Engineer: The target is a putative pterin-4-alpha-carbinolamine dehydratase from Rhodospirillales: MTPQAPTMQELAGKTCEPCRGGIPPMDRAMASSYLVQVPGWALKEDPDRIERDFKFPDFVQAQAFANQVGDLCEAEGHHAEIRFGWGHCSVAFWTHKIRGLHENDFVMAAKVNGLAEAPSVPASVGTSPPPYVQGA

The starting nanobody is: QVQLVESGGGLVQAGDSLRLSCAASGRINSAMALGWFRQAPGKERERVASIRIVGGSTDYADSVKGRFTISRDNAKRTLYLQMNTLKPEDTAVYYCAAVNVLNKYYWGQGTQVTVSS

Predicted starting complex, target first:
Amino acid sequence: MTPQAPTMQELAGKTCEPCRGGIPPMDRAMASSYLVQVPGWALKEDPDRIERDFKFPDFVQAQAFANQVGDLCEAEGHHAEIRFGWGHCSVAFWTHKIRGLHENDFVMAAKVNGLAEAPSVPASVGTSPPPYVQGA
Amino acid sequence: QVQLVESGGGLVQAGDSLRLSCAASGRINSAMALGWFRQAPGKERERVASIRIVGGSTDYADSVKGRFTISRDNAKRTLYLQMNTLKPEDTAVYYCAAVNVLNKYYWGQGTQVTVSS
Repeated sequence: MTPQAPTMQELAGKTCEPCRGGIPPMDRAMASSYLVQVPGWALKEDPDRIERDFKFPDFVQAQAFANQVGDLCEAEGHHAEIRFGWGHCSVAFWTHKIRGLHENDFVMAAKVNGLAEAPSVPASVGTSPPPYVQGA
Repeated sequence: QVQLVESGGGLVQAGDSLRLSCAASGRINSAMALGWFRQAPGKERERVASIRIVGGSTDYADSVKGRFTISRDNAKRTLYLQMNTLKPEDTAVYYCAAVNVLNKYYWGQGTQVTVSS
């Protein structure tokens, strides 16, 4: 039996670990168990990757989402292929160094799902005024 | 990086209206949400209103619903807060904020709103 994959909440809470290569990519059974935990993503080939298409009402909304995904990827050090146009944005992950899928790809998919679910702005944030930040 | 500059604060009488503006520069498109917060002396900074960049949904504190309206002008890169029927309880420093995909907040300098009876 393939060990249970982390839940989407557990995956979204992880930090991507640098992949040095030299390990095999996930086999299909392992990838399938992880895929269950990230709704909306599909397994694709050439290359072996996971992919999700997001729909939007226009180009500006698709572009805004693509930019959010890009910033998330840059912060995690694990990058997607992103395509967008009028009304859509497609996001794909795989780990180039192993030419296939790694847990990091599913960590990123979970975090991208979190973006799509519209995180709330908290009702309050501390009692001290923030330092004024100008420039930089 | 995102820079935020508020304007439009001042001293007004109860019942008056006031519009706050927040000029944004930098990579505002990468923010998840923009909002207005306020802080009275000795109190926590509280959300007044927010708007999501993707989808445009808005949220308001119960104390301002029906009186305040948040809006954006993408062409001018400006966030607004229209404040109608102001009350002395609305007296606070108002801050424009942006929150990014890592939940990091960027704050403006703040603008004072004082509502006298």

Analyst: All structures and binding outcomes here are computed predictions, not experimental measurements.

Engineer: Numbering each chain sequentially, the first trial is M32I/L102G in the binder. What happens?

Analyst: M32 in CDR1 rests against target P119, and L102 in CDR3 against target A75. Computed binding goes down sharply, and no reliable pose emerges. Lost hydrophobic contact is a plausible cause, but either substitution could be responsible. The starting design remains the parent sequence.

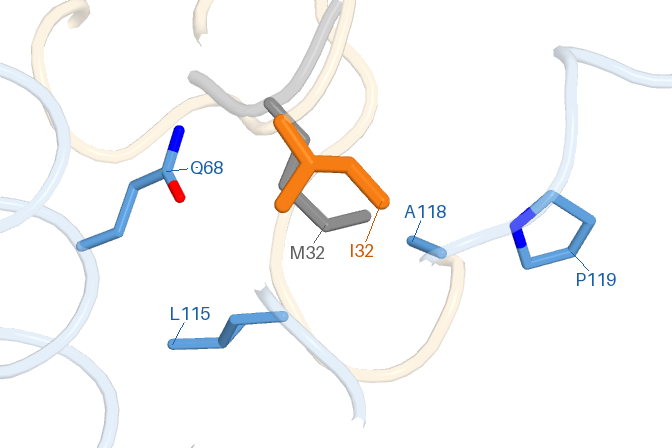
M32I is shown near target Q68, L115, A118 and P119, with the old side chain gray, the new one orange and target residues blue. The close-ups each come from a single predicted structure, whose polar contacts are dashed; the text follows the consensus of the predictions, so the two can differ.

Engineer: What about S50G/Y105F?

Analyst: Binder S50 touches target V121, and Y105 touches target P122. The predicted effect is neutral, so the parent sequence stays. G50 only grazes target S120 and V121, while F105 meets V121, P122 and V125. Small gains and losses may cancel.

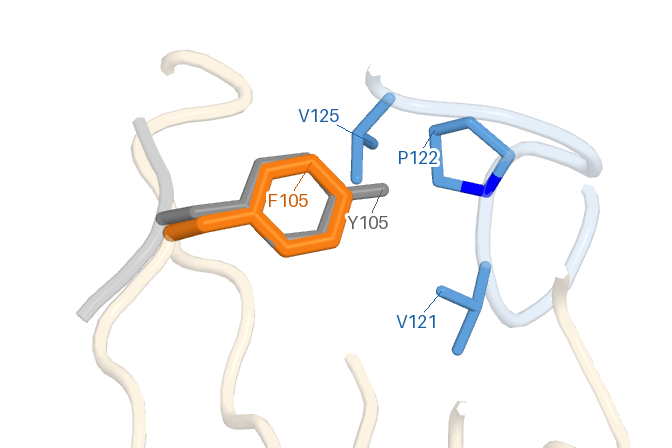
Y105F is shown with target V121, P122 and V125.

Engineer: How does S30H fare?

Analyst: S30 in CDR1 lies against target D71 and hydrogen-bonds to it. The variant is a better predicted binder and becomes the parent sequence. Histidine keeps both interactions and also reaches target N67. Its larger polar ring probably covers this helical surface better, although the binder loses contacts with target P119 and P122 elsewhere.

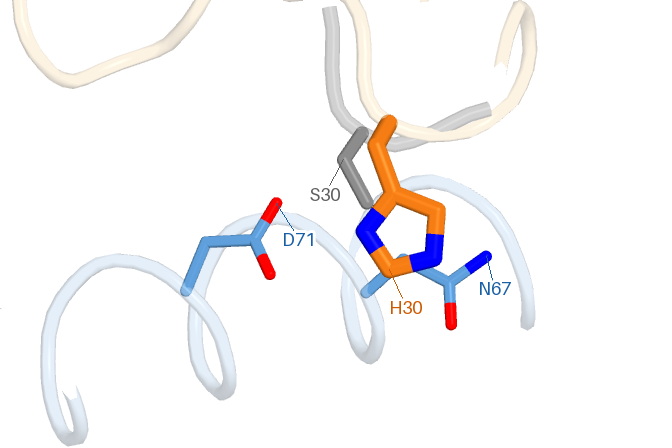
S30H is shown with target N67 and D71.

Engineer: And M32Y/N103S?

Analyst: Binder M32 now only brushes target Q68, and N103 in CDR3 has no stable contact. Computed binding goes up greatly, and both substitutions carry forward. Y32 lies against target L115, A118 and P119 and hydrogen-bonds to the P119 backbone, while S103 has no steady partner. A ring tipped with a hydroxyl seems suited to this nonpolar patch and its accessible backbone, though the trial does not isolate tyrosine's share.

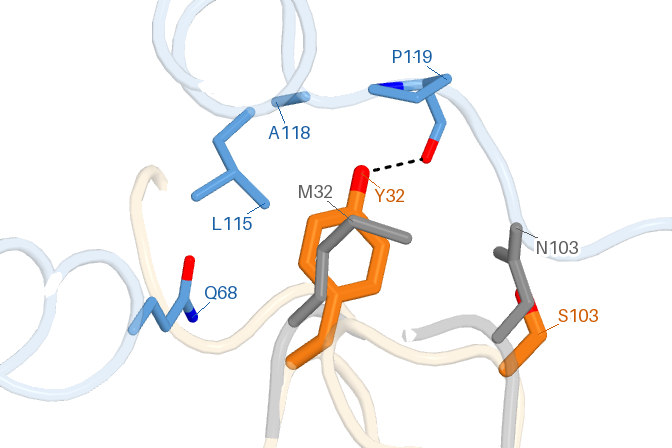
M32Y/N103S is shown with target Q68, L115, A118 and P119.

Engineer: What does Y32F/A33I do?

Analyst: Binder Y32 holds that patch, and its neighbor A33 lightly touches target V121. The predicted effect is strongly negative, so neither is kept. F32 retains target L115 and A118 but loses P119, including the hydrogen bond. I33 meets target S120 and V121, while binder R52 and S50 lose their packing there. The missing hydroxyl, crowding by isoleucine or both could explain it.

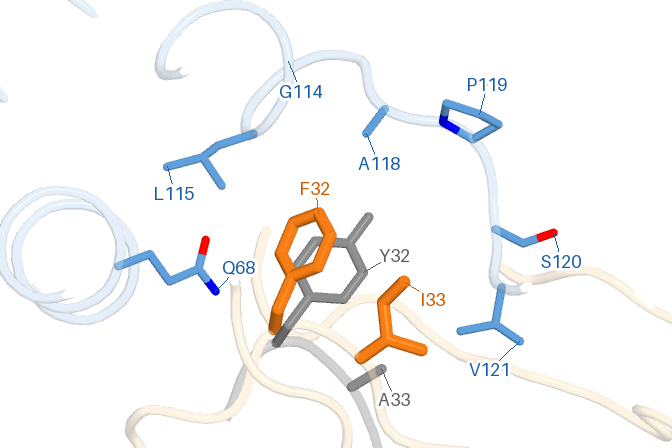
Y32F/A33I is shown with target L115, A118, P119, S120 and V121.

Engineer: What comes of H30T/D59N?

Analyst: Binder H30 spans target N67 and D71, and D59 in CDR2 skims target S120 and V121. This is a much poorer predicted binder and is dropped. T30 keeps only N67, N59 grazes S120, and binder R52 loses its hydrogen bond to target A118. Threonine may fit less well between N67 and D71, while removing the charge at 59 may unsettle R52.

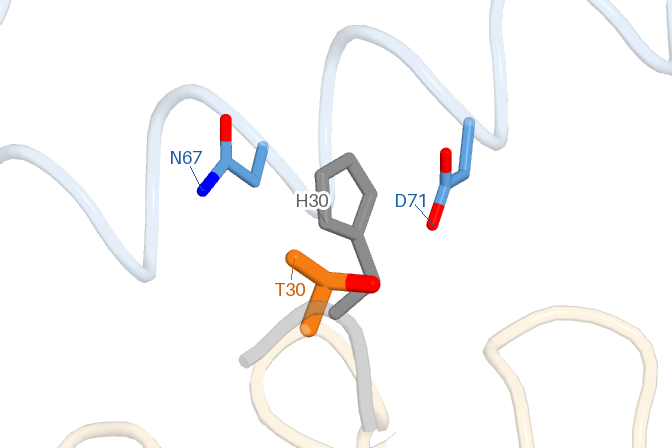
H30T is shown with target N67 and D71.

Engineer: How about S57D/N100S?

Analyst: Neither S57 in CDR2 nor N100 in CDR3 touches the target consistently. Computed binding is essentially unchanged, and the parent sequence stands. The replacements find no steady partners either, which probably explains why they are tolerated.

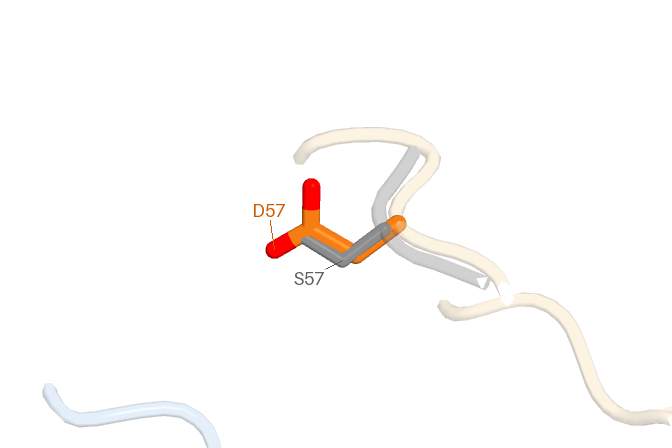
S57D is shown, with no target residue close enough to draw.

Engineer: What happens with A33G/S50T?

Analyst: Both binder residues face target V121, A33 faintly and S50 more closely. The predicted effect is negative, and the pair is set aside. G33 has no stable contact, while T50 still meets V121. Binder Y32 loses target A118, and Y105 loses target V125, so reshaping this spot may disturb nearby packing.

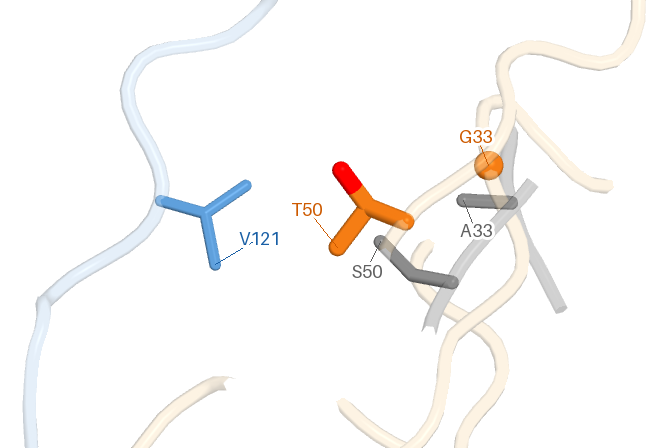
A33G/S50T is shown with target V121.

Engineer: And Y32I/N100Y?

Analyst: Binder Y32 covers target L115, A118 and P119, whereas N100 has no regular partner. Computed binding goes down steeply, leaving the parent sequence in place. I32 touches target Q68 and L115, and Y100 only brushes target D71. Isoleucine's side chain cannot bond to the P119 backbone, a likely cost, although the bulk at 100 may contribute.

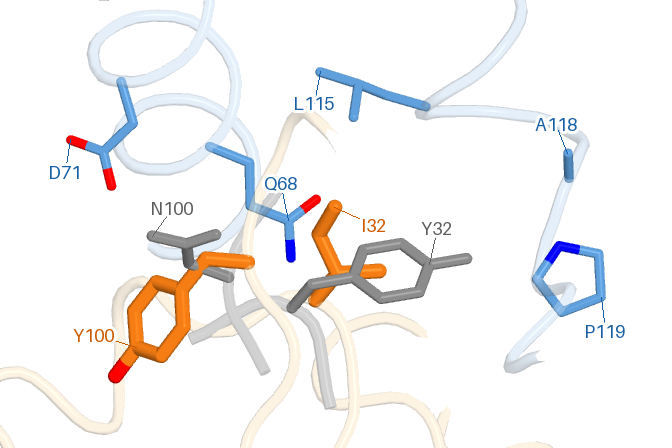
Y32I/N100Y is shown with target Q68, D71, L115, A118 and P119.

Engineer: What does L34M/N100S give?

Analyst: Binder L34, in CDR1, and N100 both lack steady target contacts. The predicted effect is positive, and both substitutions join the parent sequence. Neither new residue engages the target, though framework Y95 gains contact with target P130. The contacts do not really explain the improvement.

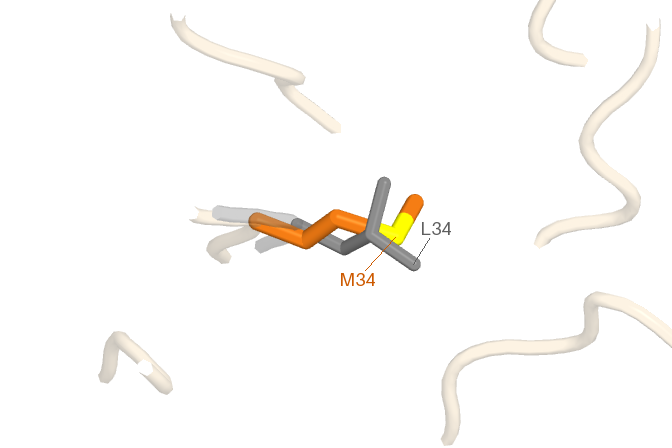
L34M is shown, with no target residue near enough to draw.

Engineer: How does H30S/V54I compare?

Analyst: Binder H30 contacts target N67 and D71, and V54 in CDR2 nestles against target F56, A64 and F65. The result is a far poorer predicted binder, which is discarded. S30 keeps N67 and the hydrogen bond to D71, but loses the packing against D71. I54 adds target Q68, while binder Y32 loses packing against target L115 and P119. Less coverage at 30 or extra bulk at 54 may shift the loops.

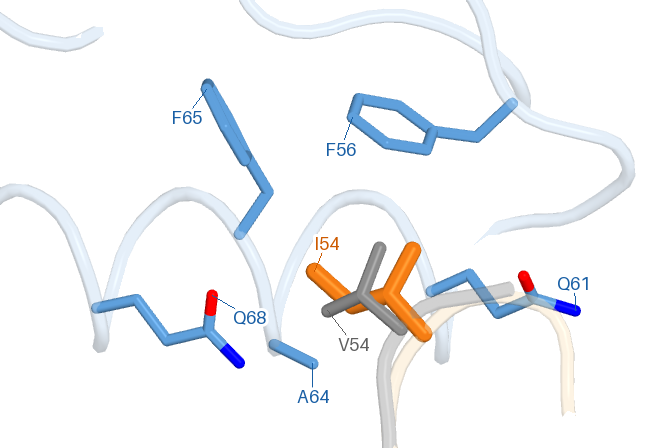
V54I is shown with target F56, Q61, A64, F65 and Q68.

Engineer: What about G55A/Y105D?

Analyst: The backbone of binder G55 hydrogen-bonds to target Q61, and Y105 lies against target V121 and V125. The predicted effect is heavily negative, so the parent sequence stays. With no dependable pose, the new contacts are unknown. Aspartate would put a charge beside two valines, and alanine could strain a turn that suits glycine.

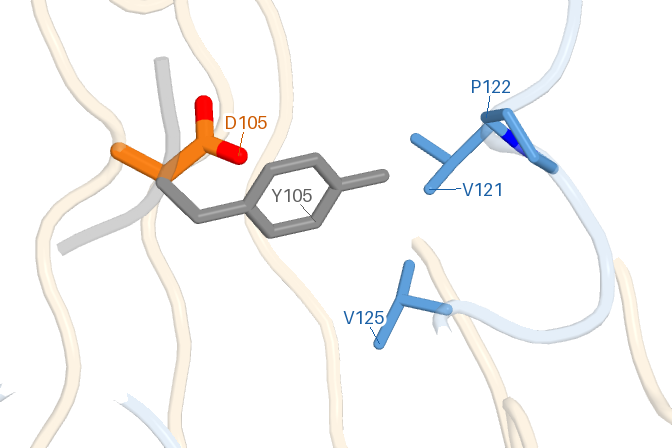
Y105D is laid onto the parent's pose beside target V121, P122 and V125.

Engineer: And N29F/Y105F?

Analyst: Binder N29 bonds through its backbone to target N67, and Y105 covers those same valines. Computed binding goes down a long way, and neither is retained. F29 has no steady contact, and F105 meets target V121 and P122. Binder H30 loses target D71, and Y32 loses its bond to target P119. Since Y105F appeared in an earlier neutral pair, a disturbed CDR1 seems likelier, though the backgrounds differ.

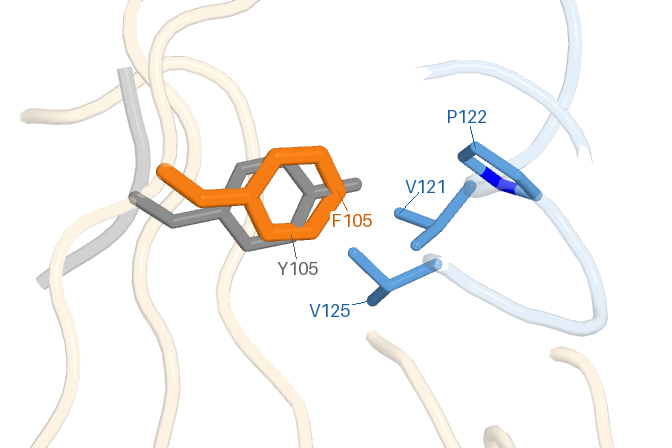
Y105F is shown beside target V121, P122 and V125.

Engineer: What follows from Y32I/R52Q?

Analyst: Binder Y32 bonds to the backbone of target P119, while R52 bonds to that of A118 and lies along A118 to S120. This variant is a much poorer predicted binder and is not kept. I32 touches target Q68 and P119 without a hydrogen bond. Q52 touches A118 and bonds to the P119 backbone. The two smaller side chains probably hold this loop less completely.

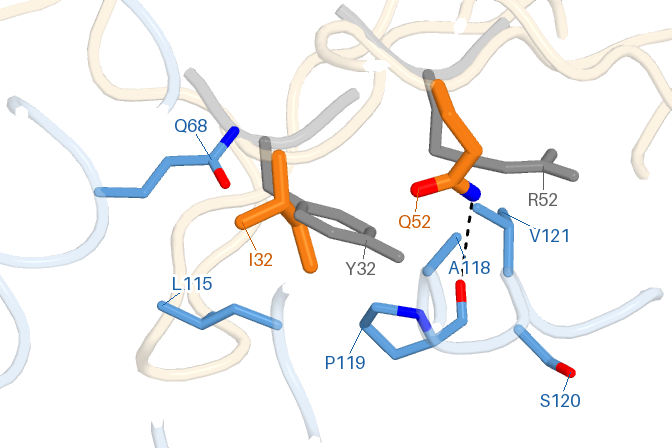
Y32I/R52Q is shown with target Q68, L115, A118, P119 and S120.

Engineer: How does R52W/V54Y turn out?

Analyst: Binder R52 follows target A118 to S120, and V54 sits against target F56, A64 and F65. Computed binding goes down severely, and the parent sequence is unchanged. No trustworthy pose is available, but two large aromatics may overcrowd the CDR2 contact surface.

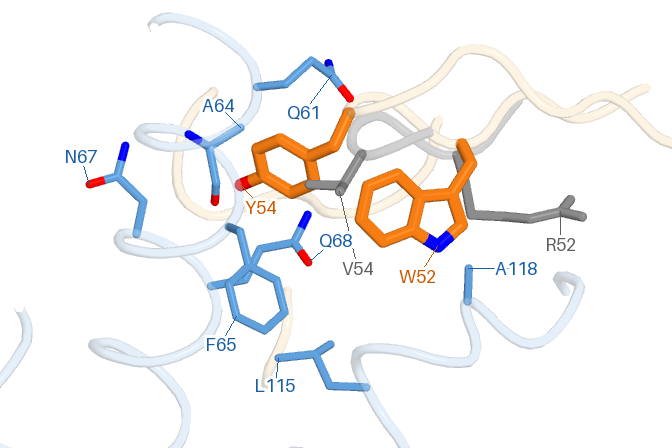
R52W/V54Y is laid onto the parent's pose near target Q61, A64, F65, L115 and A118.

Engineer: Which design is best overall?

Analyst: The one carrying S30H/M32Y/L34M/N100S/N103S, a far better predicted binder than the start, with a confidently modelled interface: QVQLVESGGGLVQAGDSLRLSCAASGRINHAYAMGWFRQAPGKERERVASIRIVGGSTDYADSVKGRFTISRDNAKRTLYLQMNTLKPEDTAVYYCAAVSVLSKYYWGQGTQVTVSS

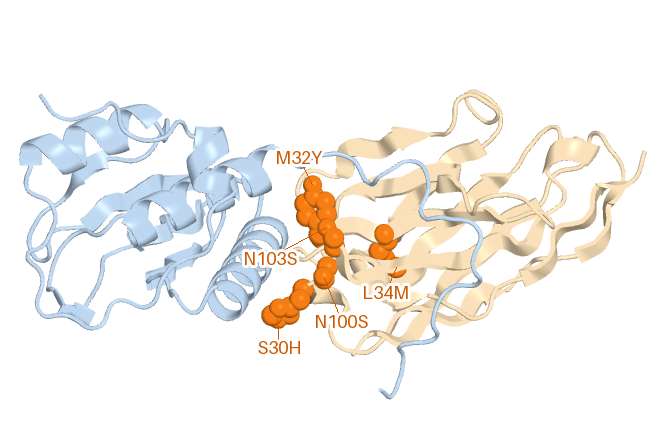
The final complex is shown with the target pale blue, the binder pale orange and side chains that differ from the start as orange spheres.

Engineer: What does this target want from a binder?

Analyst: On the target's helical surface, the predictions favor histidine at binder position 30, spanning target N67 and D71, alongside binder R27's salt bridge to D71. Binder V54 supplies a compact hydrophobic group against target F56, A64 and F65, while binder V101 and L102 cover target L72, L115 and A75.

Along the target's proline-rich loop, they favor side chains that both pack and hydrogen-bond to backbone, namely binder Y32 and R52, plus an aromatic at binder position 105 beside target V121 and V125. Framework F37, E44, R45, R47 and W107 also hold this loop, though no trial varies them.

The predictions argue against removing the hydroxyl at binder position 32, shrinking 30 or 102, enlarging 33, 54 or 55, replacing N29 or R52, or placing a charge at 105. Each caution comes from paired substitutions, so individual blame remains uncertain.